The starting design was a 113-residue nanobody set against an anti-sigma factor antagonist from Terriglobia. It lay across a largely helical patch of the target, held by CDR2, CDR3 and part of its framework.

Target sequence: MSVEAKQLDSGIGVVTIAGRLALGGETERLDAAIKGMLAKDVKTFVLDISGLDYVDSSGIGMLVSCLTNAKKAGGELKLVGANPRIKRIFSMTGVDSIMSMYGTMAEATA

Starting nanobody: QVQLQESGGGLVQPGGSLRLSCAASGTIVSKSIMGWYRQAPGKERELVASIFRTGYTMYAESVEGRFTISRDNVKNTLYLQMNSLKPEDTAMYYCRDILTGSWGQGTQVTVSS

Structure prediction before any mutation:
């Protein structure tokens, strides 16, 4: 499980998540990354989940929490690159009706 | 403002059952993502069960087959039916509106041999 964060020249925060988003430690690292960038006035986020292999309800809860925090700051949070398995989980759970999802980073940042 | 009020916790023998309730206001449980979490002493709070807007449910492996999450849309109430309780299930149980991040106050479940 890895969480990497960077800020684009446009001011958009990009967070890359790989592996499993299912454990408290992994969700805490994602939370800390988003909150850290919010503290630096980054308000618009793109989460690259193209390396995400598995998510459970704890992971989904954390994604929604991150979206809520971004919206409270007046920004937004978008997902990029969900594989077919993750898309199916998001469809069954209805998360795809709550979160903006894109196939590519270019689409999410346009 | 979302308010969540848990009830139904208590002391029970191993193998017993309890039903937890979470009365919600300021949110509609059928339009949200709702979950039950628990925290044992010295441990991190963990997700036990969740029910999504579509009615889809997910469970922690440790409780699957023993616990059932449900909701009553008329009463705007979330439930957790806990069967075949084990001492390892002893914890403070919390109701959460996952979409808003709101927590209830918690209700204690103690399974004592």

Residues are numbered sequentially along each chain, not by an antibody scheme. All structures and effects on binding described here were computed, and none was measured.

The binder's CDR2 spanned the target from Ser57 and Ile60 to Met92, Thr93 and Ser97, while CDR3 followed the helix through Gly61, Val64 and Thr68. In the framework, Leu47 rested on target Ser57 and Ser58, and Glu44 lay near the like charge of target Glu28. Each step was compared with the reference, the best design up to that point.

Step 1 was Thr54Tyr, in CDR2, where the threonine hydrogen-bonded to the backbone of target Met92. The calculation disfavored it. The complex could not be placed with confidence, perhaps because a large ring cannot reproduce a short hydroxyl's approach to the backbone.

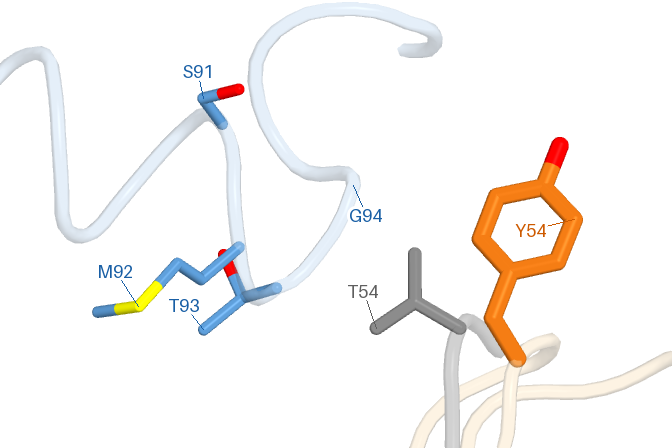
Thr54Tyr beside target Met92 and Thr93, with the old side chain gray, the new one orange and target residues blue. These views use one predicted model apiece and draw its polar contacts as dashes; the text counts only contacts that most of the models share.

Step 2, Thr54Ser, replaced the same partner of Met92 while keeping a hydroxyl. It came out behind in the prediction, with no reliable pose. A hydroxyl alone seemed insufficient, and threonine's methyl branch may help orient it.

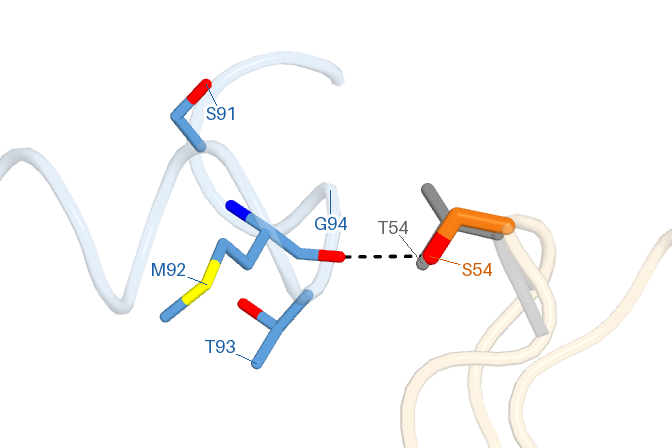
Thr54Ser with target Ser91 through Gly94.

Step 3 combined Ser50Tyr + Tyr56Val in CDR2. Ser50 hydrogen-bonded to target Ser57, and Tyr56 lay against Met92 and Thr93. The result was a predicted loss, and the binding mode was uncertain. Crowding at position 50 or reduced coverage at 56 could be responsible.

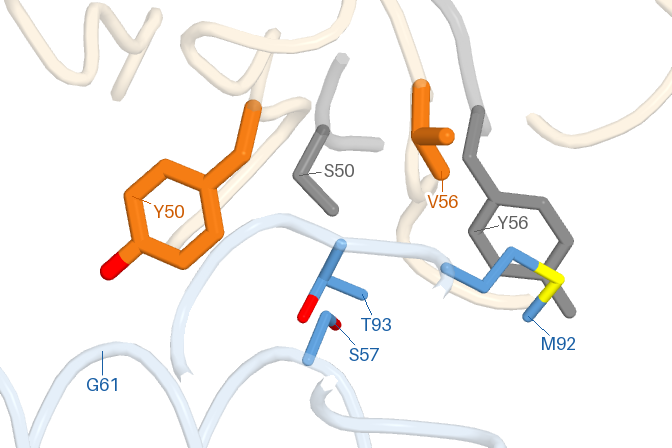
Ser50Tyr + Tyr56Val with target Ser57, Gly61, Met92 and Thr93.

Step 4, Thr54Gln, put a longer polar side chain at the bond to target Met92. It was disfavored by the calculation and gave no dependable pose. Together, the mutations at 54 suggested a need for threonine's particular shape as well as its polarity.

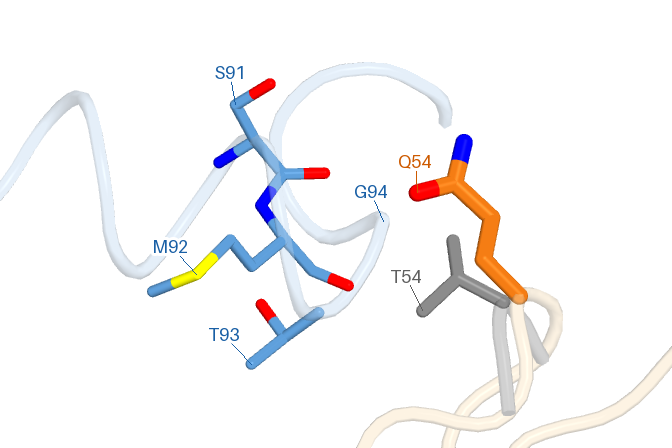
Thr54Gln near target Met92, Thr93 and Gly94.

Step 5 was Arg53Tyr + Leu99Gln. In CDR2, Arg53 hydrogen-bonded to target Ser97. In CDR3, Leu99 touched Val64 and bonded through its backbone to Thr68. The pair brought a predicted gain and became the reference. Tyr53 lay against target Gly94, Val95 and Ile98, Gln99 kept only Val64, and framework Tyr37 reached target Leu23. A ring plausibly suits that largely nonpolar patch better than a charged arginine, though neither mutation was tested alone.

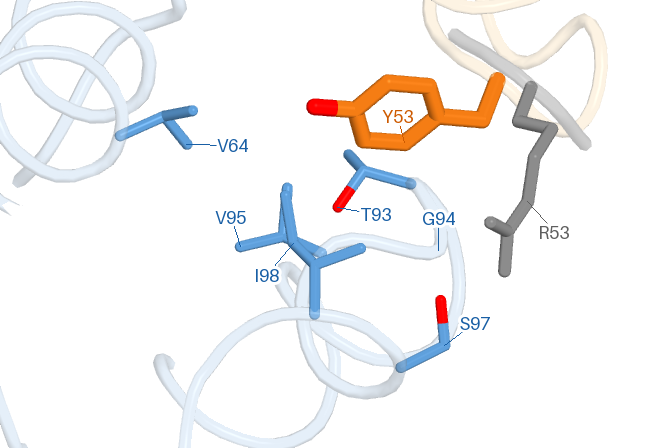
Arg53Tyr with target Gly94, Val95, Ser97 and Ile98.

Step 6, Phe52His, altered the CDR2 ring that sat among target Ser57, Ile60, Thr93 and Val95. The predicted loss was large, and no convincing complex emerged. The smaller, more polar histidine probably serves this partly hydrophobic site poorly.

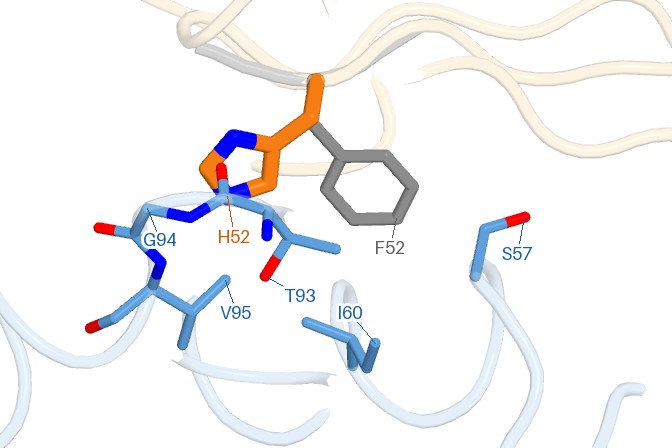
Phe52His, overlaid on the reference pose, with target Ser57, Ile60, Thr93 and Val95.

Step 7 made Ile98Glu + Gln99Leu in CDR3, where the binder's Ile98 touched target Ser57 and Gly61, and Gln99 touched Val64. This design came out far ahead in the prediction and was carried forward. Glu98 hydrogen-bonded to Ser57 and nestled against it and Ser58, while the restored Leu99 covered Gly61 and Val64.

Elsewhere, binder Ile33 met Ser57 and Leu47 met Asp56. Tyr53 traded its contacts with target Val95 and Ile98 for a bond to the Gly94 backbone, and Tyr37 lost a bond to Ser58. A carboxylate suits serine hydroxyls at the start of a helix, and leucine suits valine, so both mutations may have contributed.

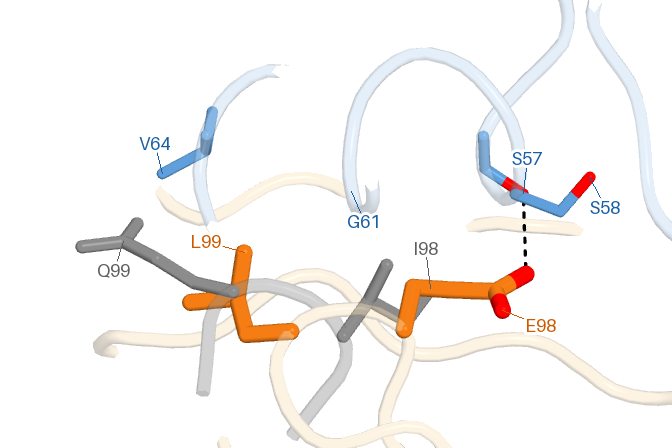
Ile98Glu + Gln99Leu with target Ser57, Ser58, Gly61 and Val64.

Step 8 was Arg96Val + Glu98Ser, both in CDR3. Arg96 only grazed target Leu23 and Ser58, whereas Glu98 engaged Ser57 and Ser58. The calculation strongly disfavored the pair, leaving the pose unresolved. Serine may be too short to replace glutamate, but the arginine could also have mattered.

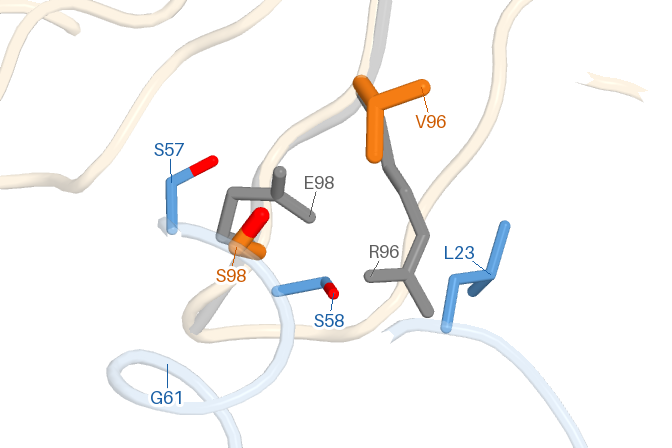
Arg96Val + Glu98Ser, overlaid on the reference pose, with target Leu23, Ser57 and Ser58.

Step 9, Ser50Glu, changed the CDR2 hydrogen-bond partner of target Ser57. It fell far behind in the prediction, without a trustworthy pose. As with tyrosine here, size may have been the problem, and the new charge would also lie near target Asp56.

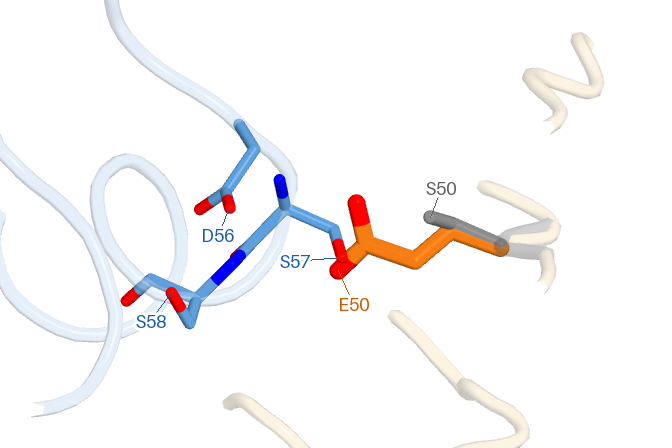
Ser50Glu, overlaid on the reference pose, with target Asp56, Ser57 and Ser58.

Step 10 was Ile33Leu, at a CDR1 residue resting on target Ser57. A large predicted loss followed. Leu33 touched both Ser57 and Ile60, but binder Thr54 lost a bond to the Thr93 backbone. Moving the branch point may have disturbed the neighboring CDR2, outweighing the added contact.

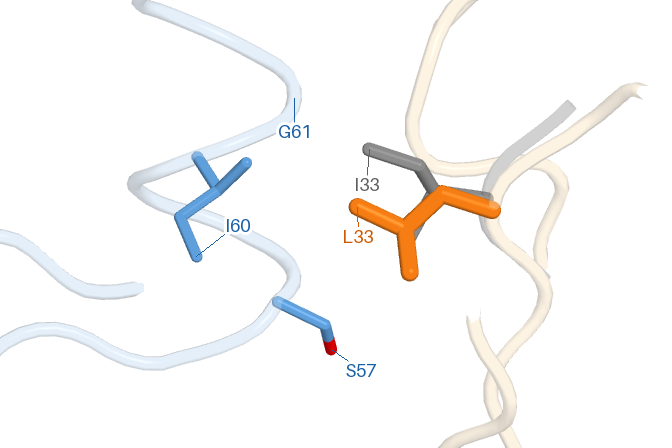
Ile33Leu with target Ser57, Ile60 and Gly61.

Step 11, Glu98Met, exchanged the carboxylate beside target Ser57 and Ser58 for a nonpolar chain of similar length. It was heavily disfavored by the calculation. The binder shifted, with Met98 on Gly61 and its backbone bonded to Thr68. Binder Ile33, Tyr37 and Leu47 lost contacts, and Glu44 again approached target Glu28. This single mutation suggested that the glutamate's polar end anchors the pose.

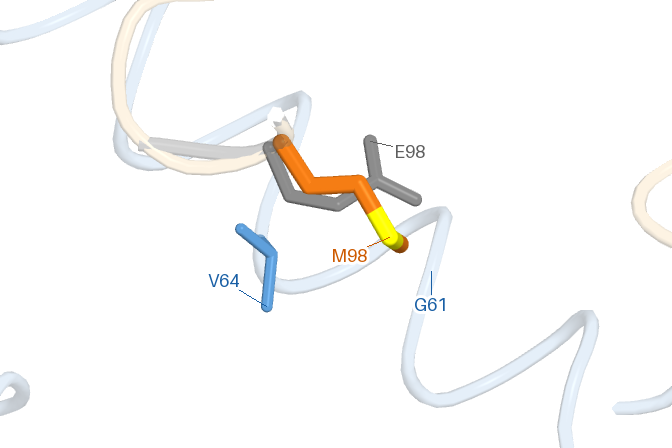
Glu98Met with target Gly61 and Val64, the old binder overlaid on the new pose.

Step 12 was Leu99Ile, where the leucine covered target Gly61 and Val64. It came out ahead in the prediction and became the reference. Ile99 touched only Val64, but Glu98 gained a hydrogen bond to the Ser58 backbone. The branch close to the main chain may have settled CDR3 so that its neighbor fitted better.

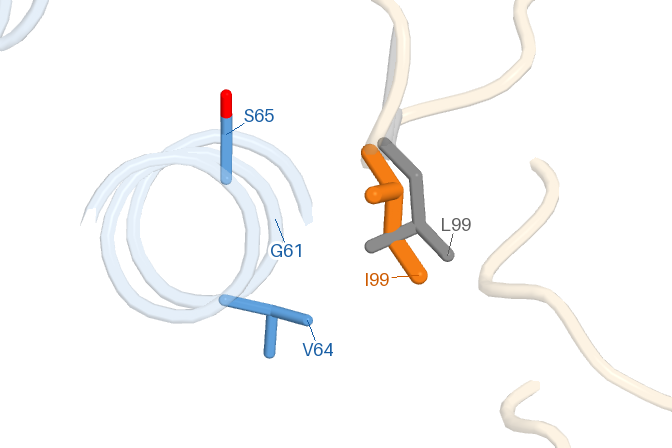
Leu99Ile with target Gly61, Val64 and Ser65.

Step 13 paired Tyr56Lys + Glu98Thr. Tyr56 covered target Met92 and Thr93, and Glu98 bonded to Ser57 and the Ser58 backbone. The outcome was a large predicted loss. Lys56 kept the tyrosine's partners, but Thr98 merely touched Ser58. Although binder Tyr37 and Arg96 now bonded to Ser58, Ile33, Leu47 and Thr54 lost packing. The missing glutamate bonds are a likely cause, though the lysine may share the blame.

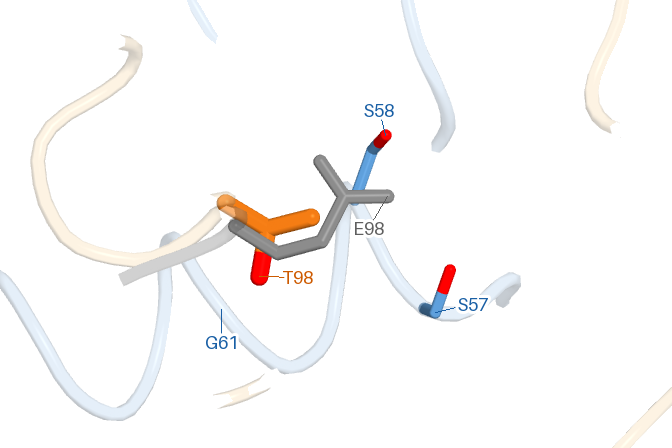
Glu98Thr with target Ser57, Ser58 and Gly61.

Step 14, Phe52Trp, enlarged the ring against target Ser57, Ile60 and Thr93. The calculation disfavored it by a wide margin. Trp52 kept those neighbors and added Val95, so the contacts did not explain the loss. Taken with the histidine result, it suggested a site closely fitted to phenylalanine.

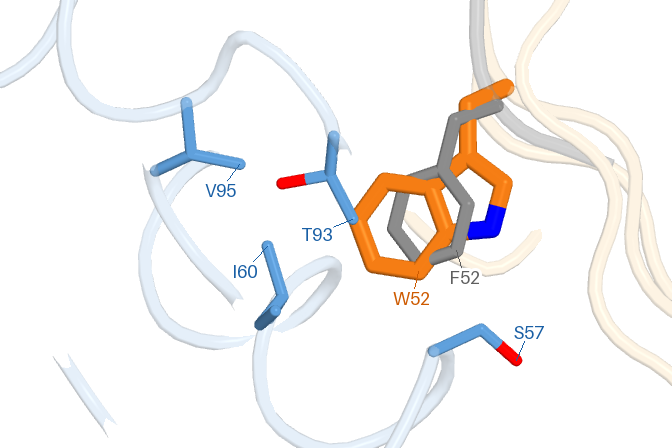
Phe52Trp with target Ser57, Ile60, Thr93 and Val95.

Step 15 was Glu98Asp + Ile99Phe, changing the partners of the target's Ser57 and Ser58 and of its Val64. It came out far behind in the prediction. Asp98 still bonded to Ser57 but not to the Ser58 backbone, and Phe99 still touched Val64. Either the shorter acid or the bulkier ring might have spoiled the fit.

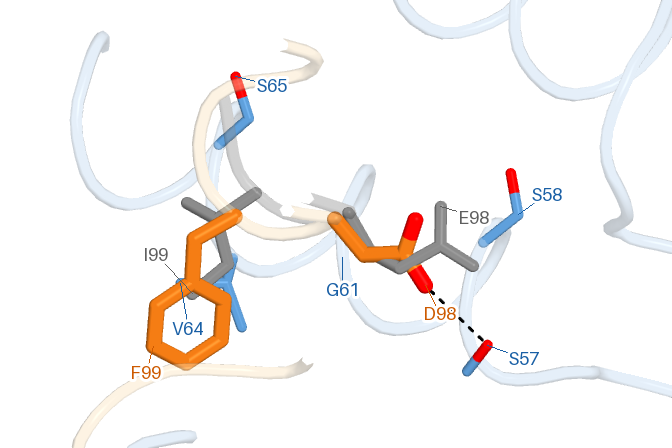
Glu98Asp + Ile99Phe with target Ser57, Ser58, Gly61 and Val64.

Step 16 combined Phe52Glu + Arg96Lys. Phe52 sat against target Ser57, Ile60 and Thr93, while Arg96 lightly brushed Leu23 and Ser58. The predicted loss was severe, and the binder found no well-defined position. Burying a charge beside Ile60 is the likelier cause, although it was not isolated.

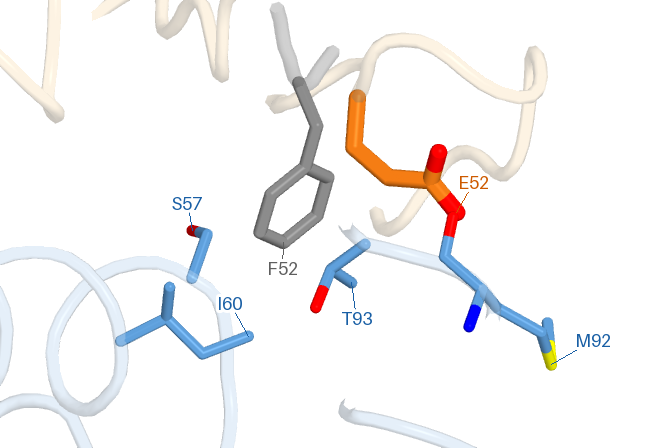
Phe52Glu with target Ser57, Ile60, Met92 and Thr93.

Step 17 was Ile33Gln + Ser50Gln. Ile33 now touched target Ser57 and Ile60, and Ser50 bonded to Ser57. The pair was strongly disfavored by the calculation, and its placement was unreliable. The longer polar chains may have crowded the space around Ser57.

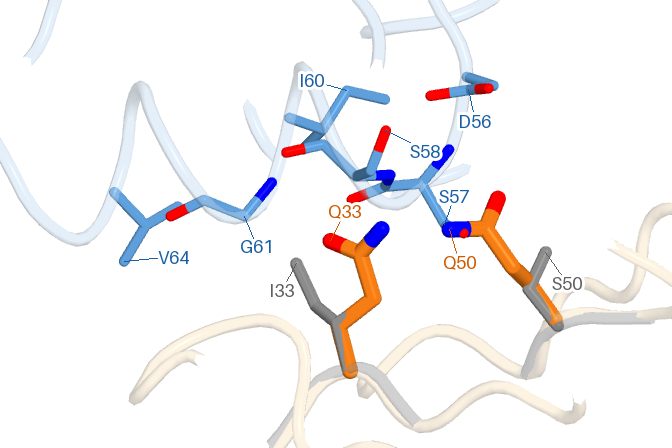
Ile33Gln + Ser50Gln, overlaid on the reference pose, with target Asp56, Ser57 and Ile60.

Step 18 made Ile33Thr + Thr54Arg. Ile33 lay on target Ser57 and Ile60, and Thr54 bonded to the backbone of Met92 and Thr93. This gave a predicted loss. Thr33 kept only Ser57, Arg54 reached instead to Gly94 and bonded to Ser97, and Glu98 lost its bond to the Ser58 backbone. The new contacts apparently did not make up for the old ones.

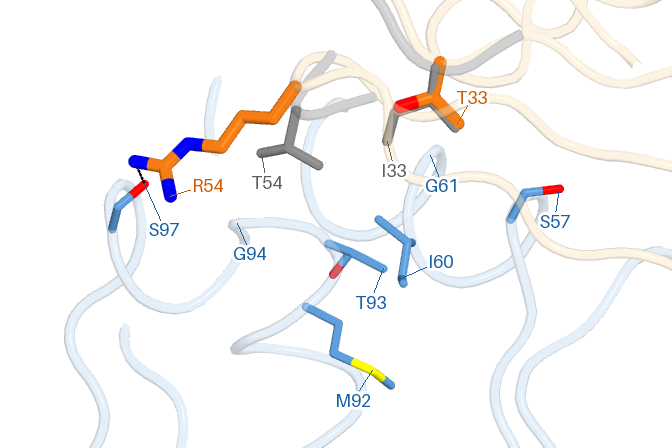
Ile33Thr + Thr54Arg with target Ser57, Ile60, Met92, Thr93, Gly94 and Ser97.

The best design overall came from step 12 and differed from the start by Arg53Tyr + Ile98Glu + Leu99Ile. It came out far ahead of the start in the prediction, with a confidently modelled interface.

Final nanobody: QVQLQESGGGLVQPGGSLRLSCAASGTIVSKSIMGWYRQAPGKERELVASIFYTGYTMYAESVEGRFTISRDNVKNTLYLQMNSLKPEDTAMYYCRDEITGSWGQGTQVTVSS

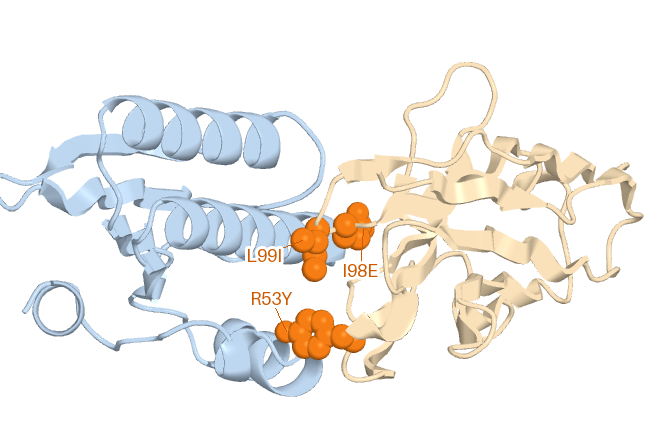
The final complex, with the target pale blue, the binder pale orange and the side chains that differ from the start as orange spheres.

The predictions favored a close fit around target Ser57 and Ser58, made by a full-length glutamate at binder position 98, a small serine at 50 and isoleucine at 33. Against target Ile60 and Thr93 they favored phenylalanine at 52, and along Met92 to Gly94, threonine at 54 flanked by tyrosines at 53 and 56. The evidence for those tyrosines came only from paired mutations. At target Val64, isoleucine at 99 was preferred to leucine. Framework Tyr37 and Trp103 on target Leu23, and Leu47 on Asp56, completed the modelled interface but were never varied.

The calculation argued against enlarging position 50, making 52 polar or bulkier, replacing Thr54, and shortening or neutralizing Glu98. Even conservative swaps at 33, 52 and 54 brought predicted losses, sometimes despite added contacts, so exact shape appeared to matter more than how much of the target a side chain touched.